# Reading a nanobody interface, mutation by mutation

A histidine sits on one strand of the target, a bacterial regulator of ribonuclease activity B domain-containing protein, on a face bordered by acidic residues and a helix. The binder facing it is a nanobody. All structures and binding changes here come from computation, not from experiment.

Target sequence: MFTEEKIQKRLDGHIKRNWEILKHLREKGLGLNSAFMTEHHFFAPRQLEAGKLAIALEKKSFNVIEMEPAETKDGHEGWAVIAEVEMTLEAAADPATADELTRLAATFESIYDGWGAEVE

Starting nanobody: EVQLVESGGGLVQAGESLRLSCAASGSVDGLRFFGWYRQPPGKQREGVAAIYSNGITSYAESVKGRFAISKANAKNTVYLQMNSLRPEDTAVYYCKVIAFGVYYWGQGTQVTVSS

Computed backbone of the complex, before any changes:
């Protein structure tokens, strides 16, 4: 189980990075209120937790498109989970989205790693 | 915007090695995901290897133990070392990165492995 302090630290990191992303996208004039397919990346400690996370994500209307074995840089094994959903870039970068996904992942001892969108 | 240039492809014999490079340029601040994908002849594009945030890596089962992904942070370049190549590794190889929340794809480099 992750501590609330660790959860908040990860959330603060997402909020800061997403704020920089939105600033950059606004400067480029990209339509932040247009919907794109967004991909959200997670890391689970074991196959069981990855499976539970995938089910929970699909109940929130995400489509899980990858579940693959992965390794930390320390050599610990785990599972990479990638889920997609259509949303605006502004919504994907919203602190509320980061909070929801970080805490959802933590329910299954998993980490929310961030997101990307295929704009073309 | 980000431009990606893949290189290092070519024609090799089974059992040989190649190293692919993907150099990112342009607006390269905020790069966080680096992935190699491939499209075999007549098949859908598939994932090969990836580096996620904090150095987490993943590999497709068919290449694990033979391929190694790495990056040179100072050069904004990611590599794919491909050892013990097999004819089934024949494909166009693409790199993919995330910069400021947006995915970018390279144009691909051909790898052909003959028996």
């Amino acid at each position: 189980m992750f501590t609330e302090e660790k959860i908040q630290k990860r959330l603060d990191g997402h909020i800061k990075r997403n704020w920089e992303i939105l600033k950059h996208l606004r400067e480029k004039g990209l339509g932040l209120n247009s919907a794109f397919m967004t991909e959200h990346h997670f890391f689970a400690p074991r196959q069981l937790e990855a499976g539970k996370l995938a089910i929970a994500l699909e109940k929130k209307s995400f489509n899980v498109i990858e579940m693959e074995p992965a390794e930390t840089k320390d050599g610990h094994e785990g599972w990479a989970v990638i889920a997609e959903v259509e949303m605006t870039l502004e919504a994907a970068a919203d602190p509320a989205t980061a909070d929801e996904l970080t805490r959802l992942a933590a329910t299954f001892e998993s980490i929310y790693d961030g997101w990307g969108a295929e704009v073309e | 915007e980000v431009q990606l240039v893949e290189s290092g492809g070519g024609l090799v014999q089974a059992g040989e090695s190649l190293r692919l490079s993907c150099a990112a340029s342009g607006s390269v601040d905020g790069l966080r995901f680096f992935g190699w994908y491939r499209q075999p002849p007549g098949k859908q594009r598939e994932g090969v290897a990836a580096i996620y945030s904090n150095g987490i890596t993943s590999y497709a089962e068919s290449v694990k133990g033979r391929f190694a992904i790495s990056k040179a942070n100072a050069k904004n370049t990611v590599y794919l070392q491909m050892n013990s190549l097999r004819p089934e590794d024949t494909a166009v190889y693409y790199c993919k990165v995330i910069a400021f929340g947006v995915y970018y794809w390279g144009q691909g480099t051909q790898v052909t492995v003959s028996s």

Residues are numbered sequentially along each chain, without antibody numbering, and the histidine is target H41. Every mutation is in the binder. Each trial is built on and compared with the reference, the best design so far.

## CDR1, CDR2 and the target's strands

Trial 1. What follows from R to F at position 32, in CDR1?

Prediction: Computed binding goes up sharply, and this becomes the reference. R32 forms a salt bridge with target D113 but also lies near the positive target R17. F32 instead rests against target H41, D113 and G114, while binder Y52 and Y59 gain hydrogen bonds to target H41 and the P69 backbone. A neutral ring probably suits this patch better than a charge with mixed neighbours.

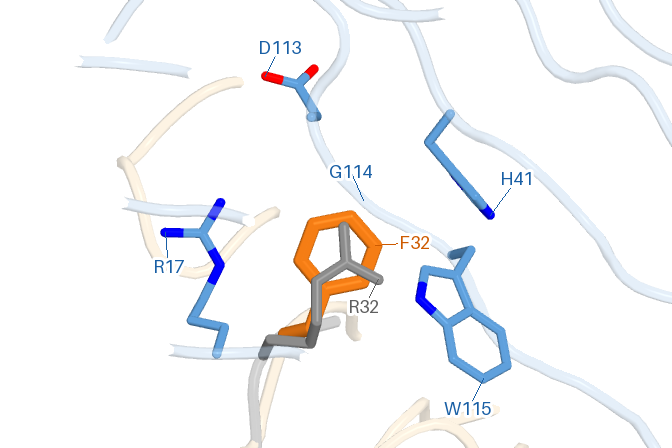
R to F at position 32 near target R17, H41 and D113, with the old side chain gray, the new one orange and target residues blue. Dashes in these pictures mark polar contacts in a single prediction; the discussion ignores those that don't recur across predictions.

Trial 2. How does F to Y at position 33 fare?

Prediction: Affinity is expected to stay about level, so the reference stands. Both rings lie against target H41, and the added hydroxyl finds no partner.

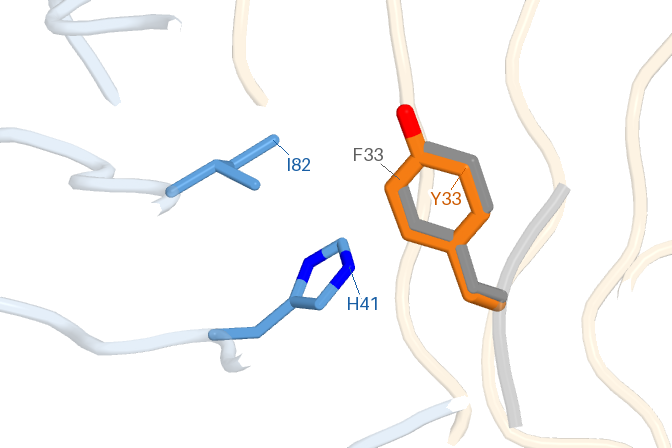
F to Y at position 33, with target H41 and I82.

Trial 3. What does S to D at position 58, in CDR2, do?

Prediction: It is predicted to be very harmful. S58 touches target A70. D58 also reaches target A80, but brings its negative charge near target E66, and binder Y59 loses its backbone hydrogen bond. Repulsion is a likely cause.

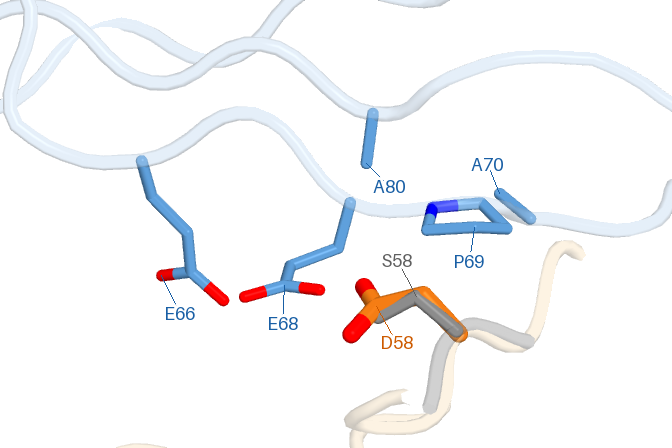
S to D at position 58, with target E66, A70 and A80.

Trial 4. What about S to D at position 58, F to H at position 100 and G to R at position 101 together?

Prediction: The variant comes out far behind in the prediction. In the reference, F100 meets target helix residues I21 and H24, and G101 pairs with the target A117 backbone. The variant cannot be placed reliably, so its contacts are unknown. D58 already hurts alone, leaving the effect of the CDR3 mutations open.

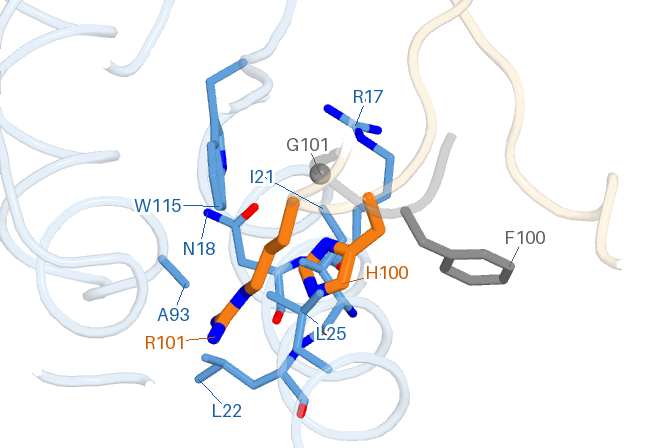
G to R at position 101 and F to H at position 100, laid onto the reference pose near target R17, I21 and W115.

Trial 5. Where does F to I at position 33 lead?

Prediction: Computed affinity is much lower. F33 sits against target H41, which I33 only grazes. Since Y is tolerated, the position seems to need a ring's reach and flat face.

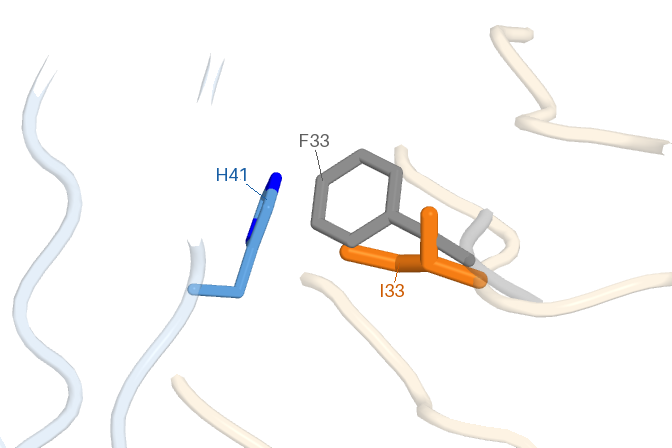
F to I at position 33, with target H41.

Trial 6. What is the effect of F to M at position 32?

Prediction: This is expected to hurt badly. M32 still meets target H41 and G114 but gives up D113, and binder I98 loses touch with target G116. A flexible hydrophobic chain apparently cannot replace the rigid ring.

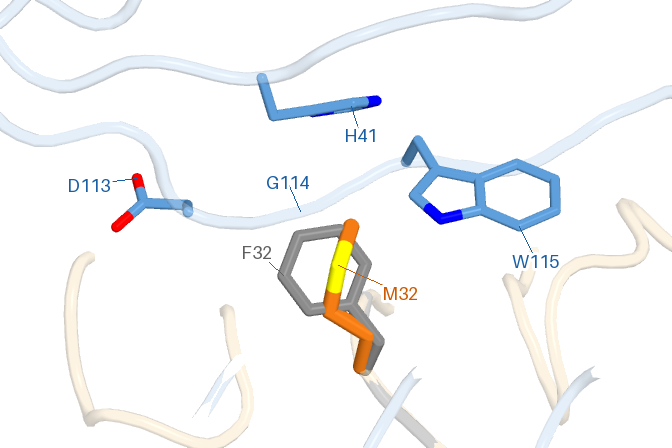
F to M at position 32, with target H41, D113 and G114.

Trial 7. How does I to M at position 56 turn out?

Prediction: Computed binding goes down. I56 leans on target F43, whereas M56 turns toward target A70, E71, T72 and E77. Despite gains elsewhere, binder Y52 leaves target H41 and Y59 loses its backbone bond. The longer chain may unsettle CDR2.

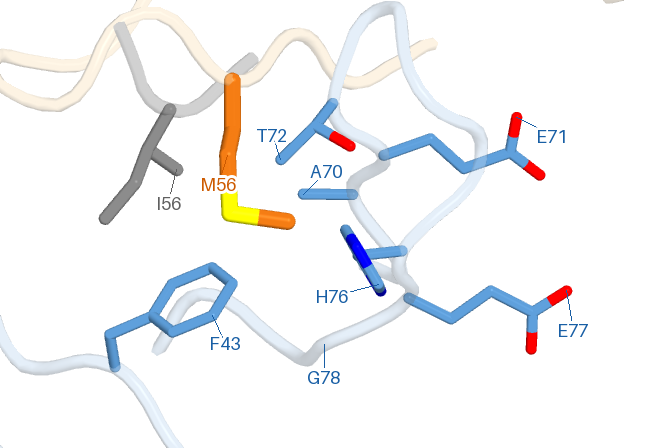
I to M at position 56, with target F43, A70, T72 and E77.

## CDR2, CDR3 and the helix side

Trial 8. What comes of S to D at position 53, I to T at position 56 and F to L at position 100?

Prediction: The combination is predicted to be helpful and becomes the reference. S53 has no lasting contact, while D53 forms a salt bridge with target R17. T56, branched like I, stays against target F43. L100 keeps target H24 but lets go of I21. The charge pair is a plausible benefit, though no mutation is tested alone.

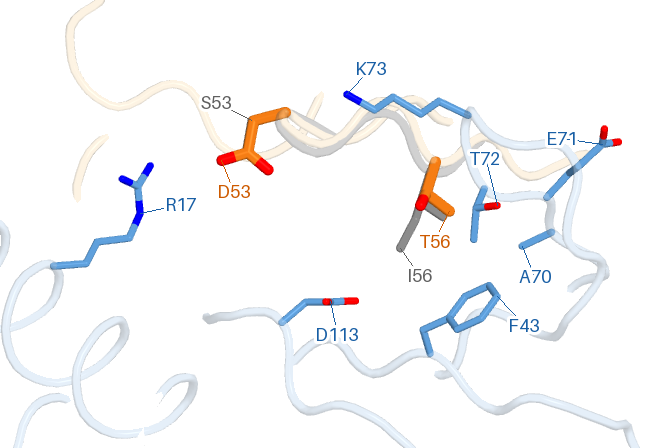
I to T at position 56 and S to D at position 53, with target R17, F43 and D113.

Trial 9. What happens with V to F at position 102, in CDR3?

Prediction: Modelled affinity is lower. V102 touches target K28 and V119. F102 trades K28 for target L25, L30, L89 and A117. These hydrophobic partners look suitable, so the contacts do not explain the loss.

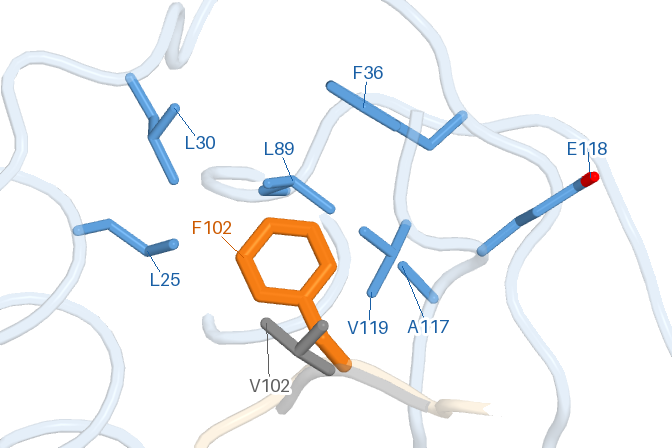
V to F at position 102, with target L25, L30, L89 and V119.

Trial 10. And D to W at position 53, N to L at position 54 and G to A at position 101?

Prediction: Computed binding goes down steeply. W53 gives up the salt bridge to target R17 without a steady replacement, and L54, like N54, only brushes the target. A101 keeps the backbone bond to target A117 and adds contact with target I21 and W115. The lost charge pair or crowding could each contribute.

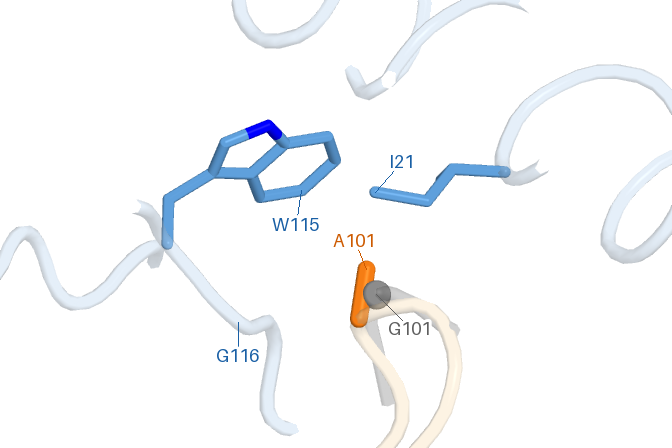
G to A at position 101, with target I21, W115 and G116.

## The CDR1 loop

Trial 11. What does F to N at position 32 bring?

Prediction: It is expected to hurt greatly. The ring's contacts with target H41, D113 and G114 vanish, and N32 merely skims target R17. With R, M and N all behind F, a broad nonpolar ring seems to matter.

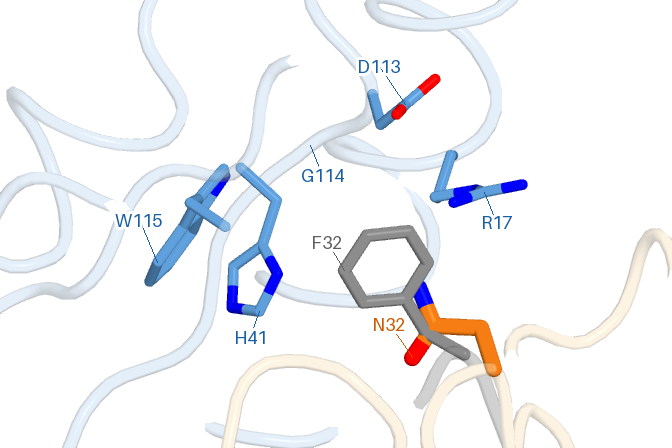
F to N at position 32, with target R17, H41 and D113.

Trial 12. How about L to F at position 31?

Prediction: The mutation is predicted to be harmless but no help, and the reference stays. Neither side chain holds a contact with the target.

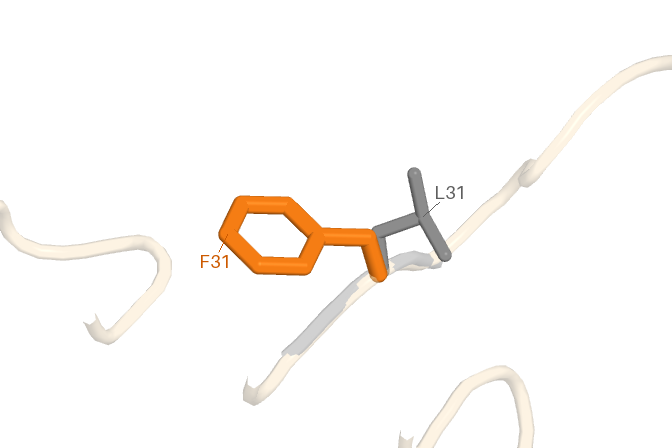
L to F at position 31, with no target residue close enough to draw.

## The strand edges and their surroundings

Trial 13. What results from Y to F at position 103, in CDR3?

Prediction: Computed binding hardly moves, leaving the reference in place. F103 keeps the contacts with target E39, G116, A117 and E118, and the backbone bond to A117. The hydroxyl's bond to E118 disappears and seems dispensable.

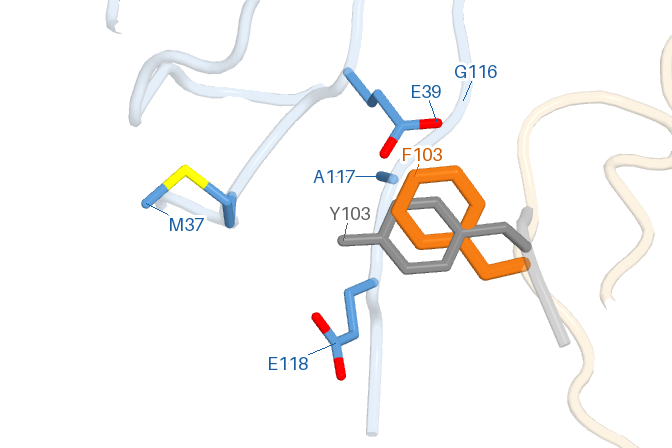
Y to F at position 103, with target E39, A117 and E118.

Trial 14. How do G to H at position 30, L to K at position 31 and L to I at position 100 fare?

Prediction: They come out behind in the prediction. Positions 30 and 31 make no steady target contact before or after, and I100 adds target I21 to H24. Nothing in these contacts accounts for the decline.

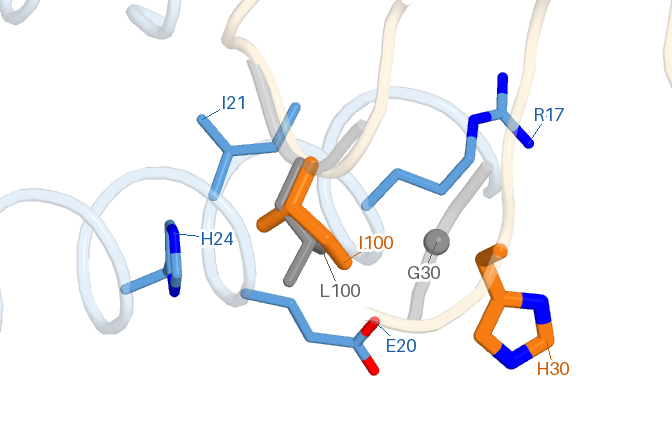
L to I at position 100 and G to H at position 30, with target R17, I21 and H24.

Trial 15. What follows from S to G at position 58?

Prediction: Predicted affinity is lower. S58 nestles against target A70, while G58 only brushes P69 and A70. With D also behind, a small, uncharged side chain appears to fit best.

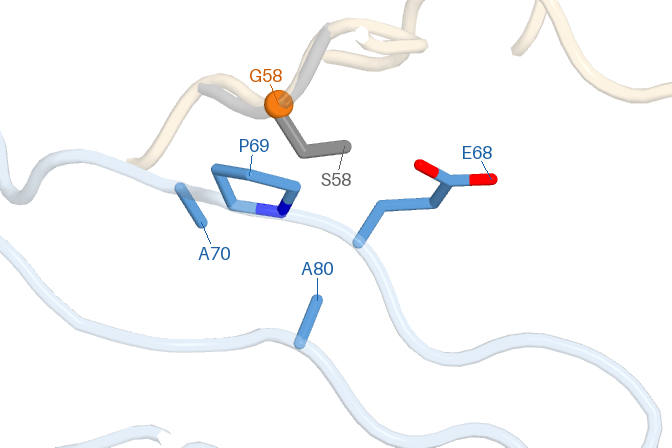
S to G at position 58, with target P69 and A70.

Trial 16. What about G to E at position 55, K to Y at position 96 and L to T at position 100?

Prediction: The set is predicted to be severely harmful. In the reference, G55 skims target E71, T72 and K73, K96 forms a salt bridge with target E39, and L100 meets target H24. No trustworthy pose emerges for the variant. Removing a positive charge and adding a negative one may suit this acidic face poorly.

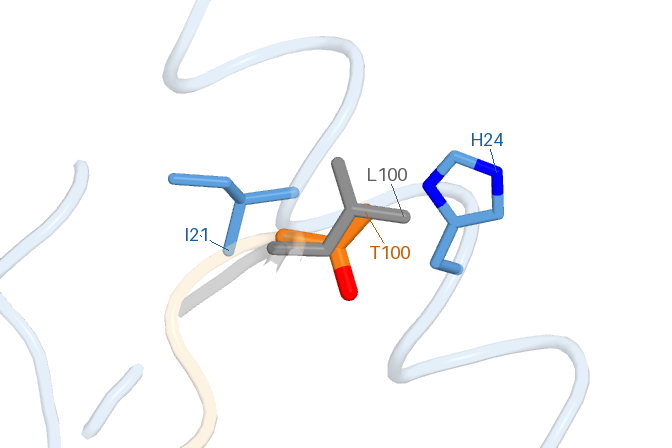
L to T at position 100, with target I21 and H24.

Trial 17. Where do Y to V at position 52, K to A at position 96 and L to I at position 100 lead?

Prediction: Computed binding goes down a long way. V52 loses the ring contact and hydrogen bond with target H41, A96 loses the salt bridge to target E39, and binder Y37 parts from target E66. I100 adds target I21. The shortened side chains probably cost the most, but their effects cannot be separated.

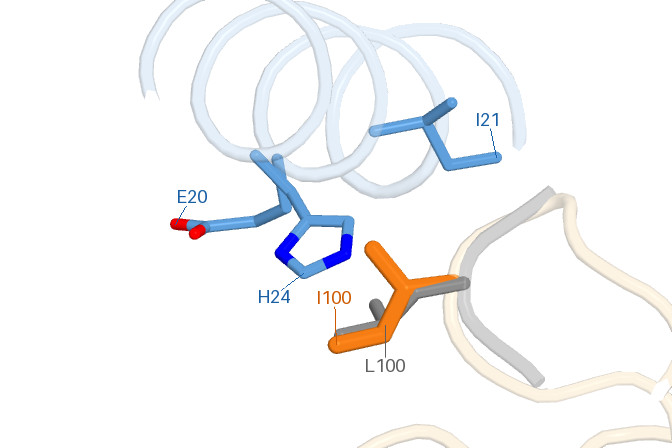
L to I at position 100, with target E20, I21 and H24.

Trial 18. What does T to K at position 57 do?

Prediction: Modelled affinity is about the same, so the reference is kept. Both residues bond to target E71 backbone to backbone, which needs no particular side chain. K57 forms no salt bridge.

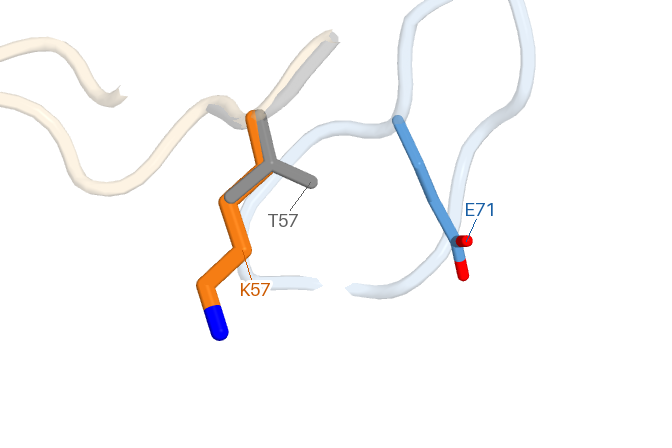
T to K at position 57, with target E71.

Trial 19. How does Y to I at position 103 turn out?

Prediction: It comes out ahead in the prediction and becomes the reference. I103 keeps the contacts with target E39, G116, A117 and E118 and the backbone bond to A117. Binder W105 takes over hydrogen bonding to E118, though that bond also appears in poorer variants. Since F makes no difference, the gain may reflect how well branched residues favor a strand shape.

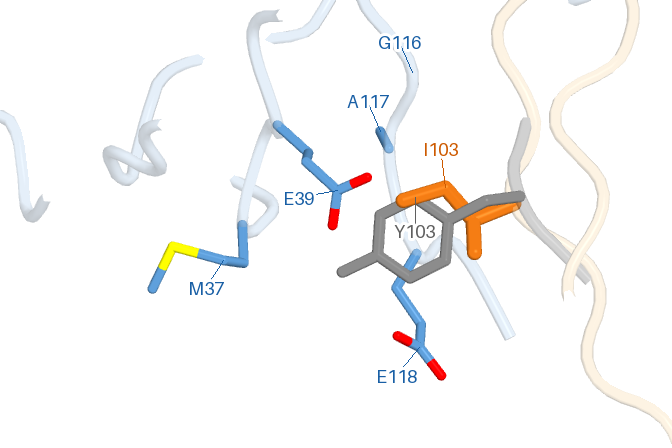
Y to I at position 103, with target E39, G116, A117 and E118.

## The whole interface

The best design is the one from trial 19, with predicted affinity far higher than at the start and a confidently modelled interface. It carries R to F at position 32, S to D at position 53, I to T at position 56, F to L at position 100 and Y to I at position 103.

Final nanobody: EVQLVESGGGLVQAGESLRLSCAASGSVDGLFFFGWYRQPPGKQREGVAAIYDNGTTSYAESVKGRFAISKANAKNTVYLQMNSLRPEDTAVYYCKVIALGVIYWGQGTQVTVSS

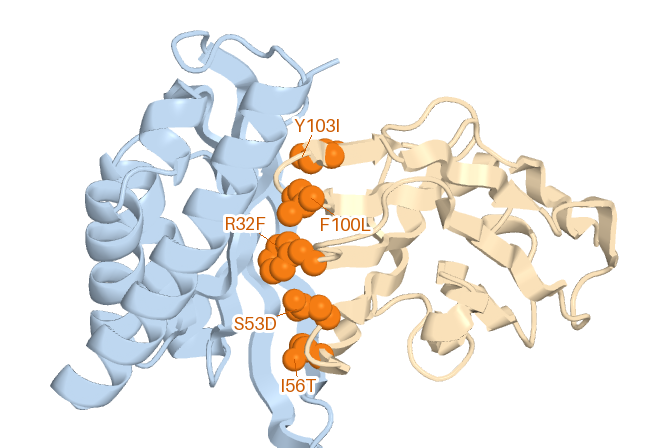
The final complex, with the target pale blue, the binder pale orange and the side chains that differ from the start as orange spheres.

The predictions favor rings around target H41: F at binder position 32, F or Y at 33, and probably Y at 52, with I98 alongside. Backbone pairing runs on either side, from binder 57 and 59 to target E71 and P69, and from binder 101 and 103 to target A117. Here the favored side chains are a small, neutral S at 58, a compact V at 102 and a branched I at 103.

Support is less direct for K96 opposite target E39, D53 near target R17, T56 against target F43 and L100 against target H24, because these residues are introduced or replaced only in combinations. The predictions argue against replacing the rings at 32 and 33 with non-aromatic residues, placing an acid at 58 near target E66, or adding length or bulk at 56 and 102 simply to touch more of the target.